Biochemist: We have an antibody Fv against Mini-ribonuclease 3 from Kosmotoga olearia, with each chain numbered sequentially.

Target: MSDFENFFRTDIVPEELSIDSLSFVGDAVYSLYFRIKTLRSAKRRTGYQHNLTLLYVEAKGQRKALEVIEKFLSEEERIIVRRGYNSRGARKRGDDENYKCATALEALVGYLFLKGRYRRLEELLEKVENDVSSWKKCAERDSKT

Starting design: VH: QVQLQESGPGLVKPSETLSLTCTVSGFNIDYMRHHWVRQAPGKGLEWLGVISLIRRTIYNTPFTSRLTISVDTSKNQFSLKLSSVTAADTAVYYCARELESYLDHWGQGTLVTVSS VL: EIVLTQSPDFQSVTPKEKVTITCRASQSVSLSLHWYQQKPDQSPKLLIKHASTLESGIPSRFSGSGSGTDFTLTINSLEAEDAATYYCQQGNSNPSTFGQGTKLEIK

The two are predicted to dock like this:
């Protein structure tokens, strides 16, 4: 096991964690991934790429990310998504579809990260990253006055 | 054992609404994406739409104004409604479940004929 | 919309022959290309998932290959029971689409 993999390894069993705990970890992991991706781009472009990072990390953007990847999920991954979507914490945010989807996505990301399935996580997040133009159109259309 | 079974009227009059139900067993309906596919007599398979894990519906472009797909988890059922039908909607209708982008289990199919 | 074009549309084949069916996508579908068999008056049956993974219970004479835009279904040593129509399906992009089908008949 590489030194990098050991850095993130824990004795924690992800199957025993609440959805809120999985989402807590997943929020951090998801944000870190896209901050790194957009930071590299920012060295070559001005504020456009910074604004794109904000689109990824807000709840509306996380809903769109889930819509991109959900069809590719395994049965195990789908169970985590459904638990996150229906979790008590997501419902306390006023039953907003964006927050329900954001919680589901974060729980999935946290789950895969804590399982050590980093390659699988990268596969899914690369699909999100590669859908950038669709994101801009959806974000512009979903805005409310 | 995973099973899907279509049910509904076999004859529908033009301009009316075609309504079908797929009853499932052997899996938790809540954890799958649910598809409808049809096949006109002597023709190929035509994808109609899907209802996703987050209950988003995605319909094939020609059907966006006429098609409704829904899930009733308490009955282990998902449904199709196609409004304003014509003879061109005569087909065998299949329900199917999706795992990892492929359709691993299909119903037996039900023929719906649109005729006066 | 991603168009899937199968070739040939029809083929009459002799038992024990090797049969090759192709599916070409108008855009990359990565590995999200799946193959189905449909016998007369039956529902479609999944044969191959993700371009090359054989579904459980499917005879090993069936195989799939390809990625991106060009995919192949191969039947090694055709059996009489393999007379059917074969469809490719892409699950990469919405809407999902099917190829037009390839009908195999036994001589």
């Amino acid at each position: 096991m590489s030194d990098f993999e050991n850095f993130f390894r824990t004795d924690i069993v992800p199957e025993e964690l609440s959805i809120d705990s999985l989402s807590f970890v997943g929020d951090a992991v998801y944000s870190l991934y896209f901050r790194i991706k957009t930071l590299r781009s920012a060295k070559r472009r001005t504020g456009y790429q910074h604004n794109l990072t904000l689109l990824y990390v807000e709840a509306k953007g996380q809903r769109k990310a889930l819509e991109v990847i959900e069809k590719f999920l395994s049965e195990e991954e789908r169970i985590i998504v459904r638990r996150g979507y229906n979790s008590r914490g997501a419902r306390k945010r006023g039953d907003d579809e964006n927050y329900k989807c954001a919680t589901a996505l974060e729980a999935l990301v946290g789950y895969l990260f804590l399982k050590g399935r980093y390659r699988r996580l990268e596969e899914l997040l690369e699909k999100v990253e590669n859908d950038v133009s669709s994101w801009k159109k959806c974000a512009e259309r979903d805005s409310k006055t | 054992q995973v099973q899907l079974q279509e049910s509904g009227p076999g004859l529908v009059k033009p301009s009316e609404t075609l309504s079908l139900t797929c009853t499932v067993s052997g899996f938790n309906i809540d954890y799958m994406r649910h598809h409808w596919v049809r096949q006109a007599p002597g023709k190929g398979l035509e994808w109609l739409g899907v209802i996703s894990l987050i209950r988003r519906t995605i319909y094939n472009t020609p059907f966006t104004s006429r098609l409704t797909i829904s899930v009733d988890t308490s009955k282990n059922q998902f449904s199709l409604k196609l409004s304003s039908v014509t003879a061109a909607d005569t087909a065998v209708y299949y329900c199917a479940r999706e795992l990892e982008s492929y359709l691993d289990h299909w119903g037996q199919g039900t023929l719906v004929t649109v005729s006066s | 919309e991603i168009v899937l074009t199968q070739s040939p549309d029809f083929q009459s084949v002799t038992p024990k022959e090797k049969v090759t069916i192709t599916c070409r996508a108008s855009q990359s579908v990565s590995l999200s290309l799946h193959w189905y068999q449909q016998k007369p008056d039956q529902s479609p049956k999944l044969l191959i998932k993700h371009a090359s993974t054989l579904e459980s219970g499917i005879p090993s004479r069936f195989s799939g290959s390809g990625s991106g835009t060009d995919f192949t279904l191969t039947i090694n040593s055709l059996e009489a029971e393999d007379a059917a129509t074969y469809y490719c399906q892409q699950g990469n992009s919405n809407p999902s689409t099917f190829g037009q089908g390839t009908k195999l008949e036994i001589k």

How does it sit?

Structural biologist: It lies across a mostly helical patch. Heavy-chain Tyr31 and Leu53 flank target Arg82, while heavy-chain Asp30, Arg33 and Arg56 form salt bridges with target Arg82, Glu70 and Glu67, respectively. Light-chain CDR3 hydrogen-bonds to target Lys71. All structures and binding effects here are computed, and would need confirming by experiment.

Biochemist: With that as the baseline, what does light-chain G91W do?

Structural biologist: Predicted affinity falls. Tryptophan keeps glycine's backbone hydrogen bond to target Lys71, but heavy-chain Glu98 loses its own to target Arg78. The added bulk may shift neighbouring loops.

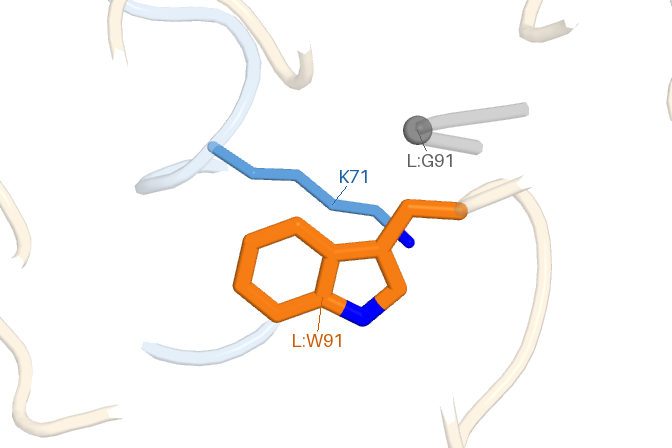
Light-chain G91W beside target Lys71, with the old side chain gray, the new one orange and target residues blue. The close-ups each come from a single predicted structure, whose polar contacts are dashed; a bond that most other predictions lack is treated as absent in the text.

Biochemist: And next door, light-chain N92Y?

Structural biologist: The modelled interaction is about as strong. Asparagine only grazes the target, whereas tyrosine rests on target Phe72 and makes a backbone hydrogen bond to Lys71. Losses elsewhere, including the heavy-chain Arg56 salt bridge, may offset that.

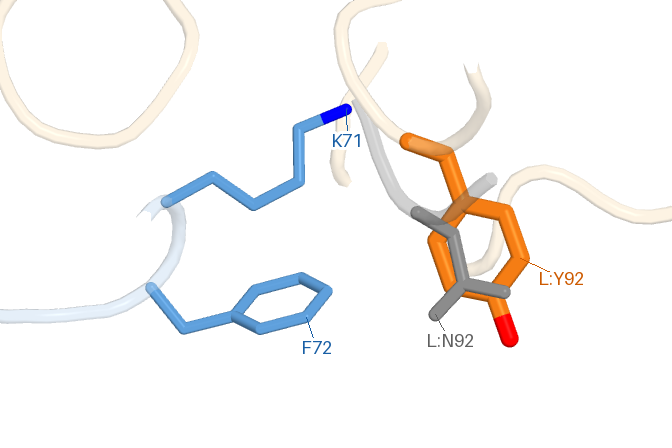
Light-chain N92Y with target Lys71 and Phe72.

Biochemist: What about heavy-chain Y31D together with L99H?

Structural biologist: The pair is predicted to destabilize the complex severely. The original tyrosine covers target Ile79 and Arg82, and the leucine meets target Glu75. No reliable pose emerges afterwards, so lost packing is only a guess, and neither change can be singled out.

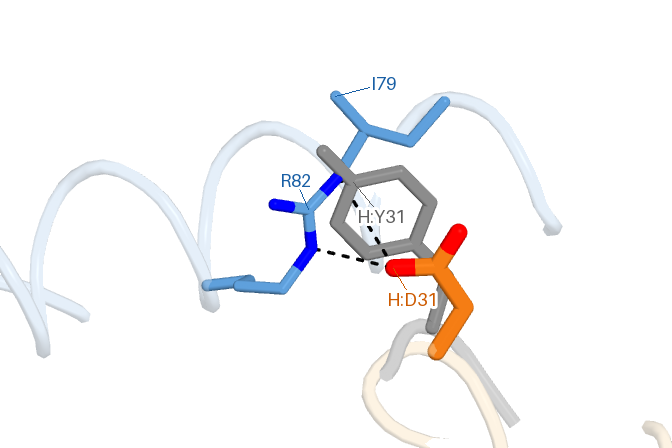
Heavy-chain Y31D with target Ile79 and Arg82.

Biochemist: Heavy-chain E100D, in CDR3?

Structural biologist: Predicted affinity holds steady. The shorter acid gives up packing against target Ser74 and only brushes Lys71 and Phe72, suggesting that this packing contributes little.

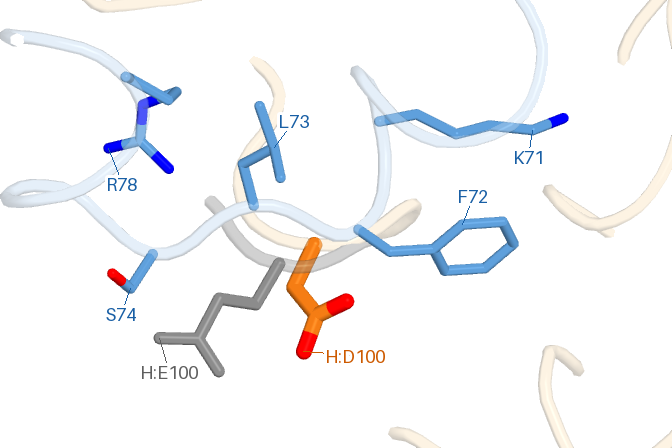
Heavy-chain E100D with target Lys71, Phe72 and Ser74.

Biochemist: How does light-chain S32I fare?

Structural biologist: It is expected to bind much like the baseline. Isoleucine in CDR1 settles against target Phe72, which serine hardly reaches, but that contact alone appears insufficient.

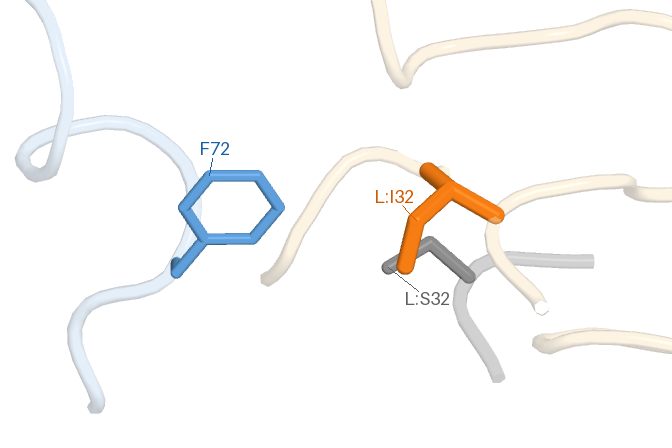
Light-chain S32I beside target Phe72.

Biochemist: And heavy-chain D30K with S52N?

Structural biologist: Predicted affinity falls steeply. In the baseline, the aspartate pairs with target Arg82 and the serine hydrogen-bonds to target Glu70. This design cannot be placed with confidence. Lysine might repel the arginine, or asparagine might crowd the serine's site.

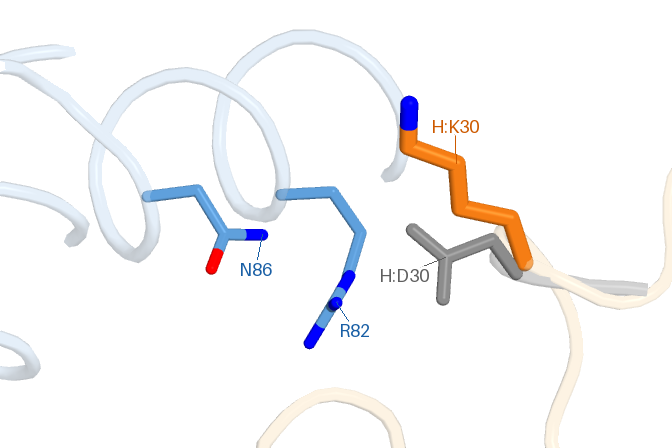
Heavy-chain D30K with target Arg82 and Asn86.

Biochemist: What happens with heavy-chain Y31F?

Structural biologist: The modelled strength is essentially unchanged. Phenylalanine lies against target Ile79 and Arg82 just as tyrosine does, so the hydroxyl seems dispensable.

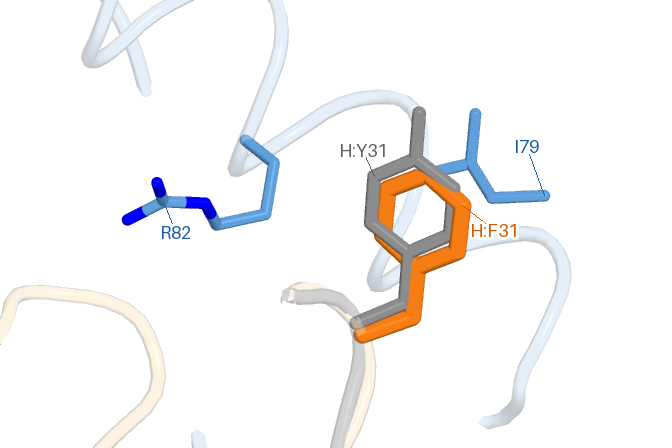
Heavy-chain Y31F with target Ile79 and Arg82.

Biochemist: Heavy-chain L53H, in CDR2?

Structural biologist: That is expected to be a far weaker binder. Leucine nestles against target Arg78 and Arg82, with backbone hydrogen bonds to Glu70 and Arg82. Histidine yields no trustworthy pose; a polar ring may fit poorly against the arginines' hydrocarbon stems.

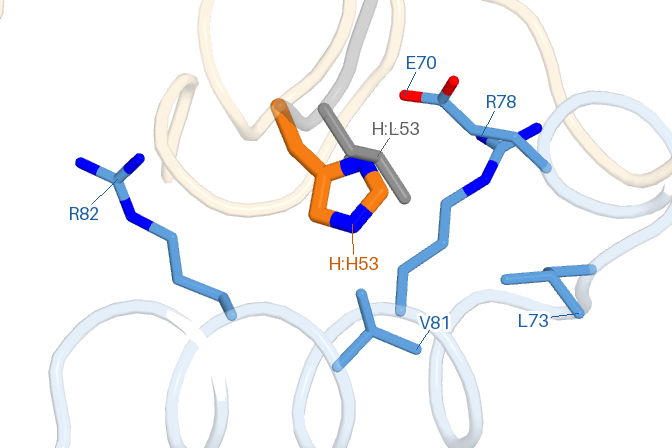
Heavy-chain L53H with target Glu70, Arg78 and Arg82.

Biochemist: And light-chain N92K?

Structural biologist: Predicted affinity hardly moves. Like tyrosine, lysine adds a backbone hydrogen bond to target Lys71 where asparagine has little contact. The position looks tolerant.

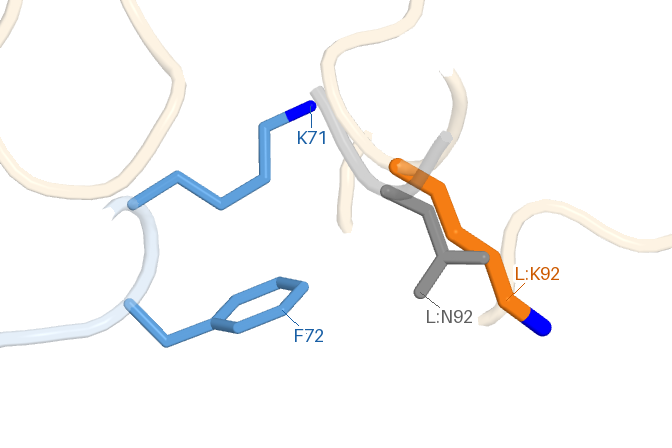
Light-chain N92K with target Lys71 and Phe72.

Biochemist: What does light-chain S32Y do?

Structural biologist: It is predicted to stabilize the complex, and this design becomes the baseline. Unlike serine, tyrosine packs against both target Phe72 and Lys127. Since isoleucine engages only the phenylalanine, the longer reach or the aromatic ring probably matters.

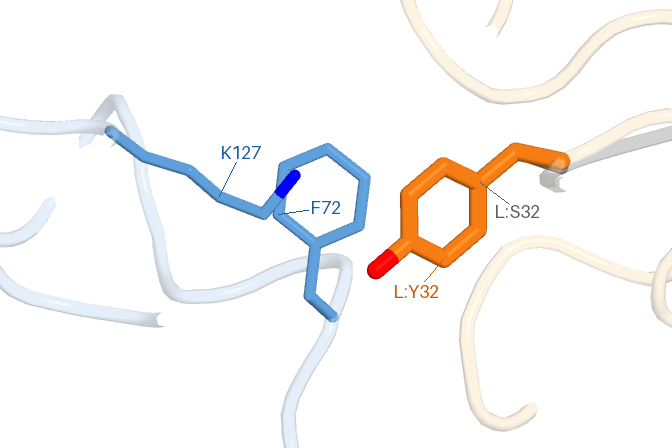
Light-chain S32Y with target Phe72 and Lys127.

Biochemist: How about heavy-chain L53V plus R56D?

Structural biologist: The modelled interaction gets weaker. Valine preserves leucine's backbone bonds and packing. Aspartate trades arginine's salt bridge to target Glu67 for one to target Arg63, leaving two acids close together. That repulsion is a plausible cause, though the changes are not separated.

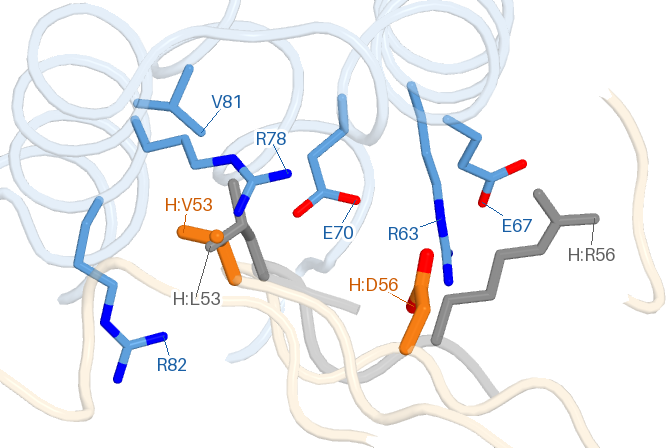
Heavy-chain L53V and R56D with target Arg63, Glu67, Glu70, Arg78 and Arg82.

Biochemist: And heavy-chain M32F with light-chain L31K?

Structural biologist: Predicted affinity rises, so both join the baseline. Phenylalanine presses against target Glu75, which methionine only skims in the preceding baseline, and heavy-chain Leu99 gains packing with target Arg78. Light-chain position 31 has no consistent target contact before or after, but neither change can take sole credit.

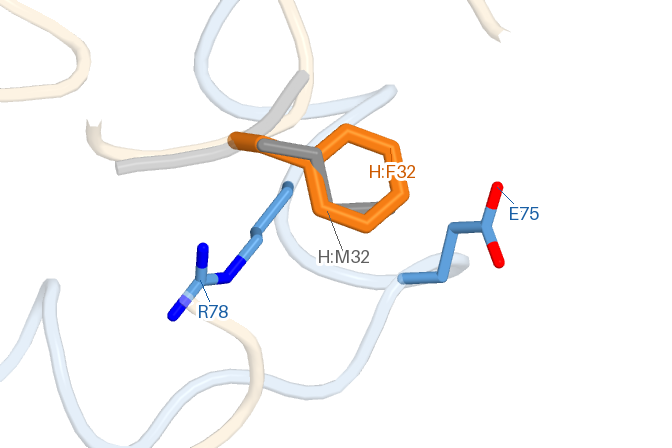
Heavy-chain M32F with target Glu75 and Arg78.

Biochemist: What about light-chain N94W?

Structural biologist: It is predicted to destabilize the complex greatly. Asparagine's hydrogen bond to target Lys71 disappears, and tryptophan finds no stable partner. Heavy-chain Arg33 and Ser52 also lose their bonds to target Glu70, suggesting that in this setting the large ring disturbs its neighbours.

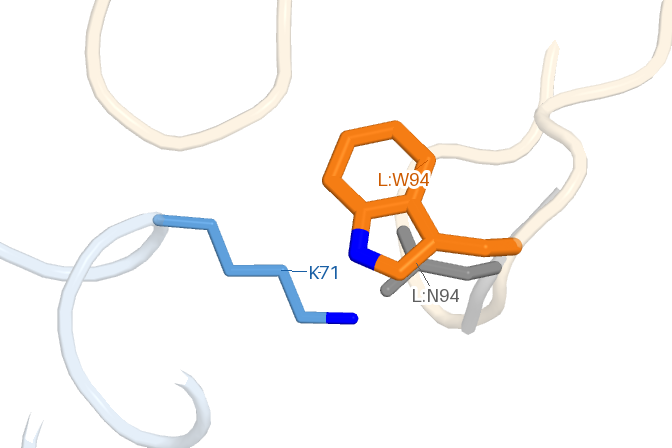
Light-chain N94W beside target Lys71.

Biochemist: Heavy-chain Y31S?

Structural biologist: This is expected to be a weaker binder. Serine scarcely reaches target Arg78 and Ile79, and the ring's packing against Ile79 and Arg82 is gone. Given that phenylalanine is tolerated, an aromatic surface seems to be what counts.

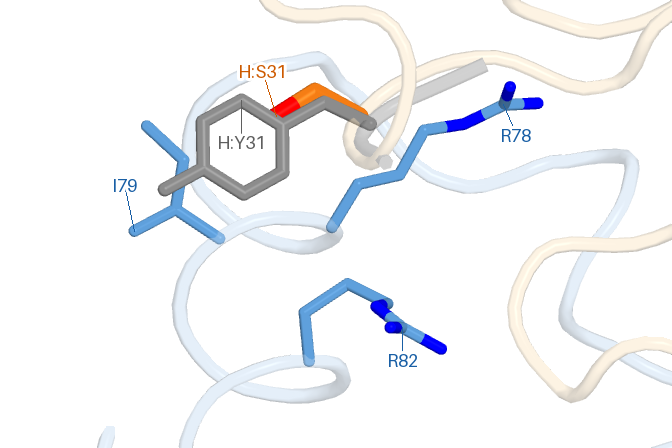
Heavy-chain Y31S with target Arg78, Ile79 and Arg82.

Biochemist: And heavy-chain R33G?

Structural biologist: The modelled interaction gets stronger, making this the baseline. Glycine gives up arginine's salt bridge to target Glu70 and its packing against Glu70 and Lys71. However, heavy-chain Leu53 gains packing with target Val81 and Arg82, and heavy-chain Ile54 gains a backbone hydrogen bond to target Glu70. Removing a bulky cation near target Lys71 and Arg78 may let CDR2 settle more closely.

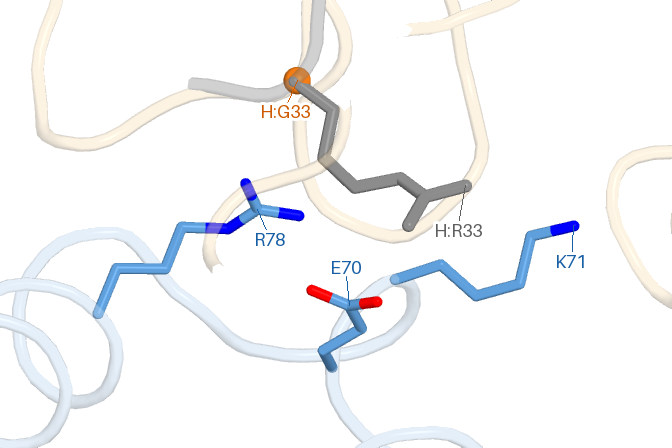
Heavy-chain R33G with target Glu70, Lys71 and Arg78.

Biochemist: What about heavy-chain L99N with light-chain N94W?

Structural biologist: Predicted affinity stays about level, so neither is kept. The new asparagine loses leucine's packing against target Ser74 and Glu75, while tryptophan replaces a hydrogen bond to target Lys71 with packing. Perhaps heavy-chain Gly33 now leaves room for the ring, although the accompanying change clouds that comparison.

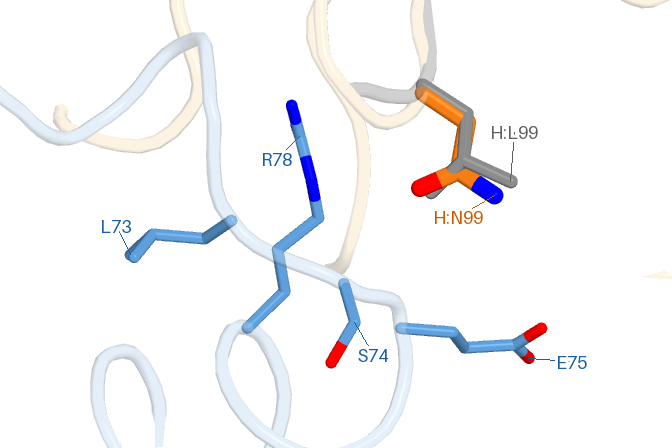
Heavy-chain L99N with target Leu73, Ser74, Glu75 and Arg78.

Biochemist: And heavy-chain F32E?

Structural biologist: Predicted affinity falls. Phenylalanine's contact with target Glu75 is lost, and glutamate merely grazes target Arg78. An acid is probably unwelcome so near another acid.

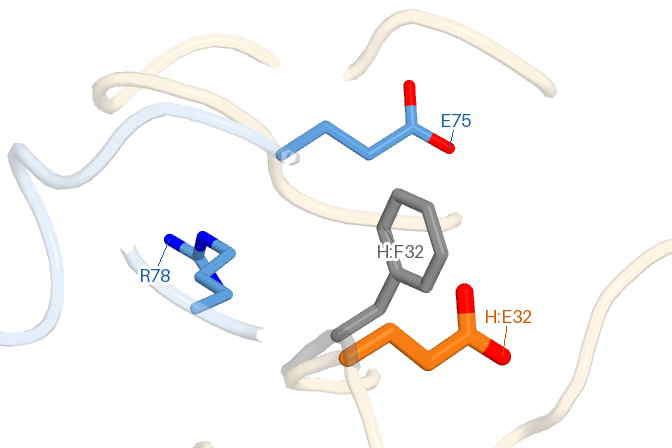
Heavy-chain F32E with target Glu75 and Arg78.

Biochemist: Which design comes out best overall?

Structural biologist: The one carrying heavy-chain M32F and R33G with light-chain L31K and S32Y: VH: QVQLQESGPGLVKPSETLSLTCTVSGFNIDYFGHHWVRQAPGKGLEWLGVISLIRRTIYNTPFTSRLTISVDTSKNQFSLKLSSVTAADTAVYYCARELESYLDHWGQGTLVTVSS VL: EIVLTQSPDFQSVTPKEKVTITCRASQSVSKYLHWYQQKPDQSPKLLIKHASTLESGIPSRFSGSGSGTDFTLTINSLEAEDAATYYCQQGNSNPSTFGQGTKLEIK

It is expected to be a far stronger binder than the start. Its confidently modelled interface also shows salt bridges from light-chain Lys31 to target Glu123 and from heavy-chain Glu98 to target Arg78.

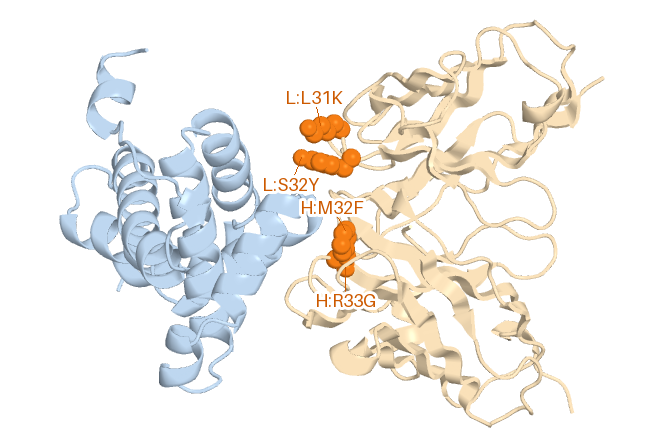
The whole final complex, with the target pale blue, the binder pale orange and side chains that differ from the start as orange spheres.

Biochemist: So what does this target want from a binder?

Structural biologist: The predictions favor aromatic rings at three places: heavy-chain 31 against target Ile79 and Arg82, heavy-chain 32 against target Glu75, and light-chain 32 against target Phe72 and Lys127. They also favor glycine over arginine at heavy-chain 33 and an aliphatic residue at heavy-chain 53, beside the target's arginines.

Polar contacts surround that packing. Heavy-chain Ser52 and Arg56 serve target Glu70 and Glu67, while light-chain Gly91 and Asn94 hold target Lys71. Light-chain 92 and heavy-chain 100 appear more forgiving.

The predictions disfavor small polar residues at heavy-chain 31, an acid at heavy-chain 32 and probably 56, histidine at heavy-chain 53, the heavy-chain D30K and S52N pair, and tryptophan at light-chain 91. Tryptophan at light-chain 94 is a risk that seems to depend on its neighbours.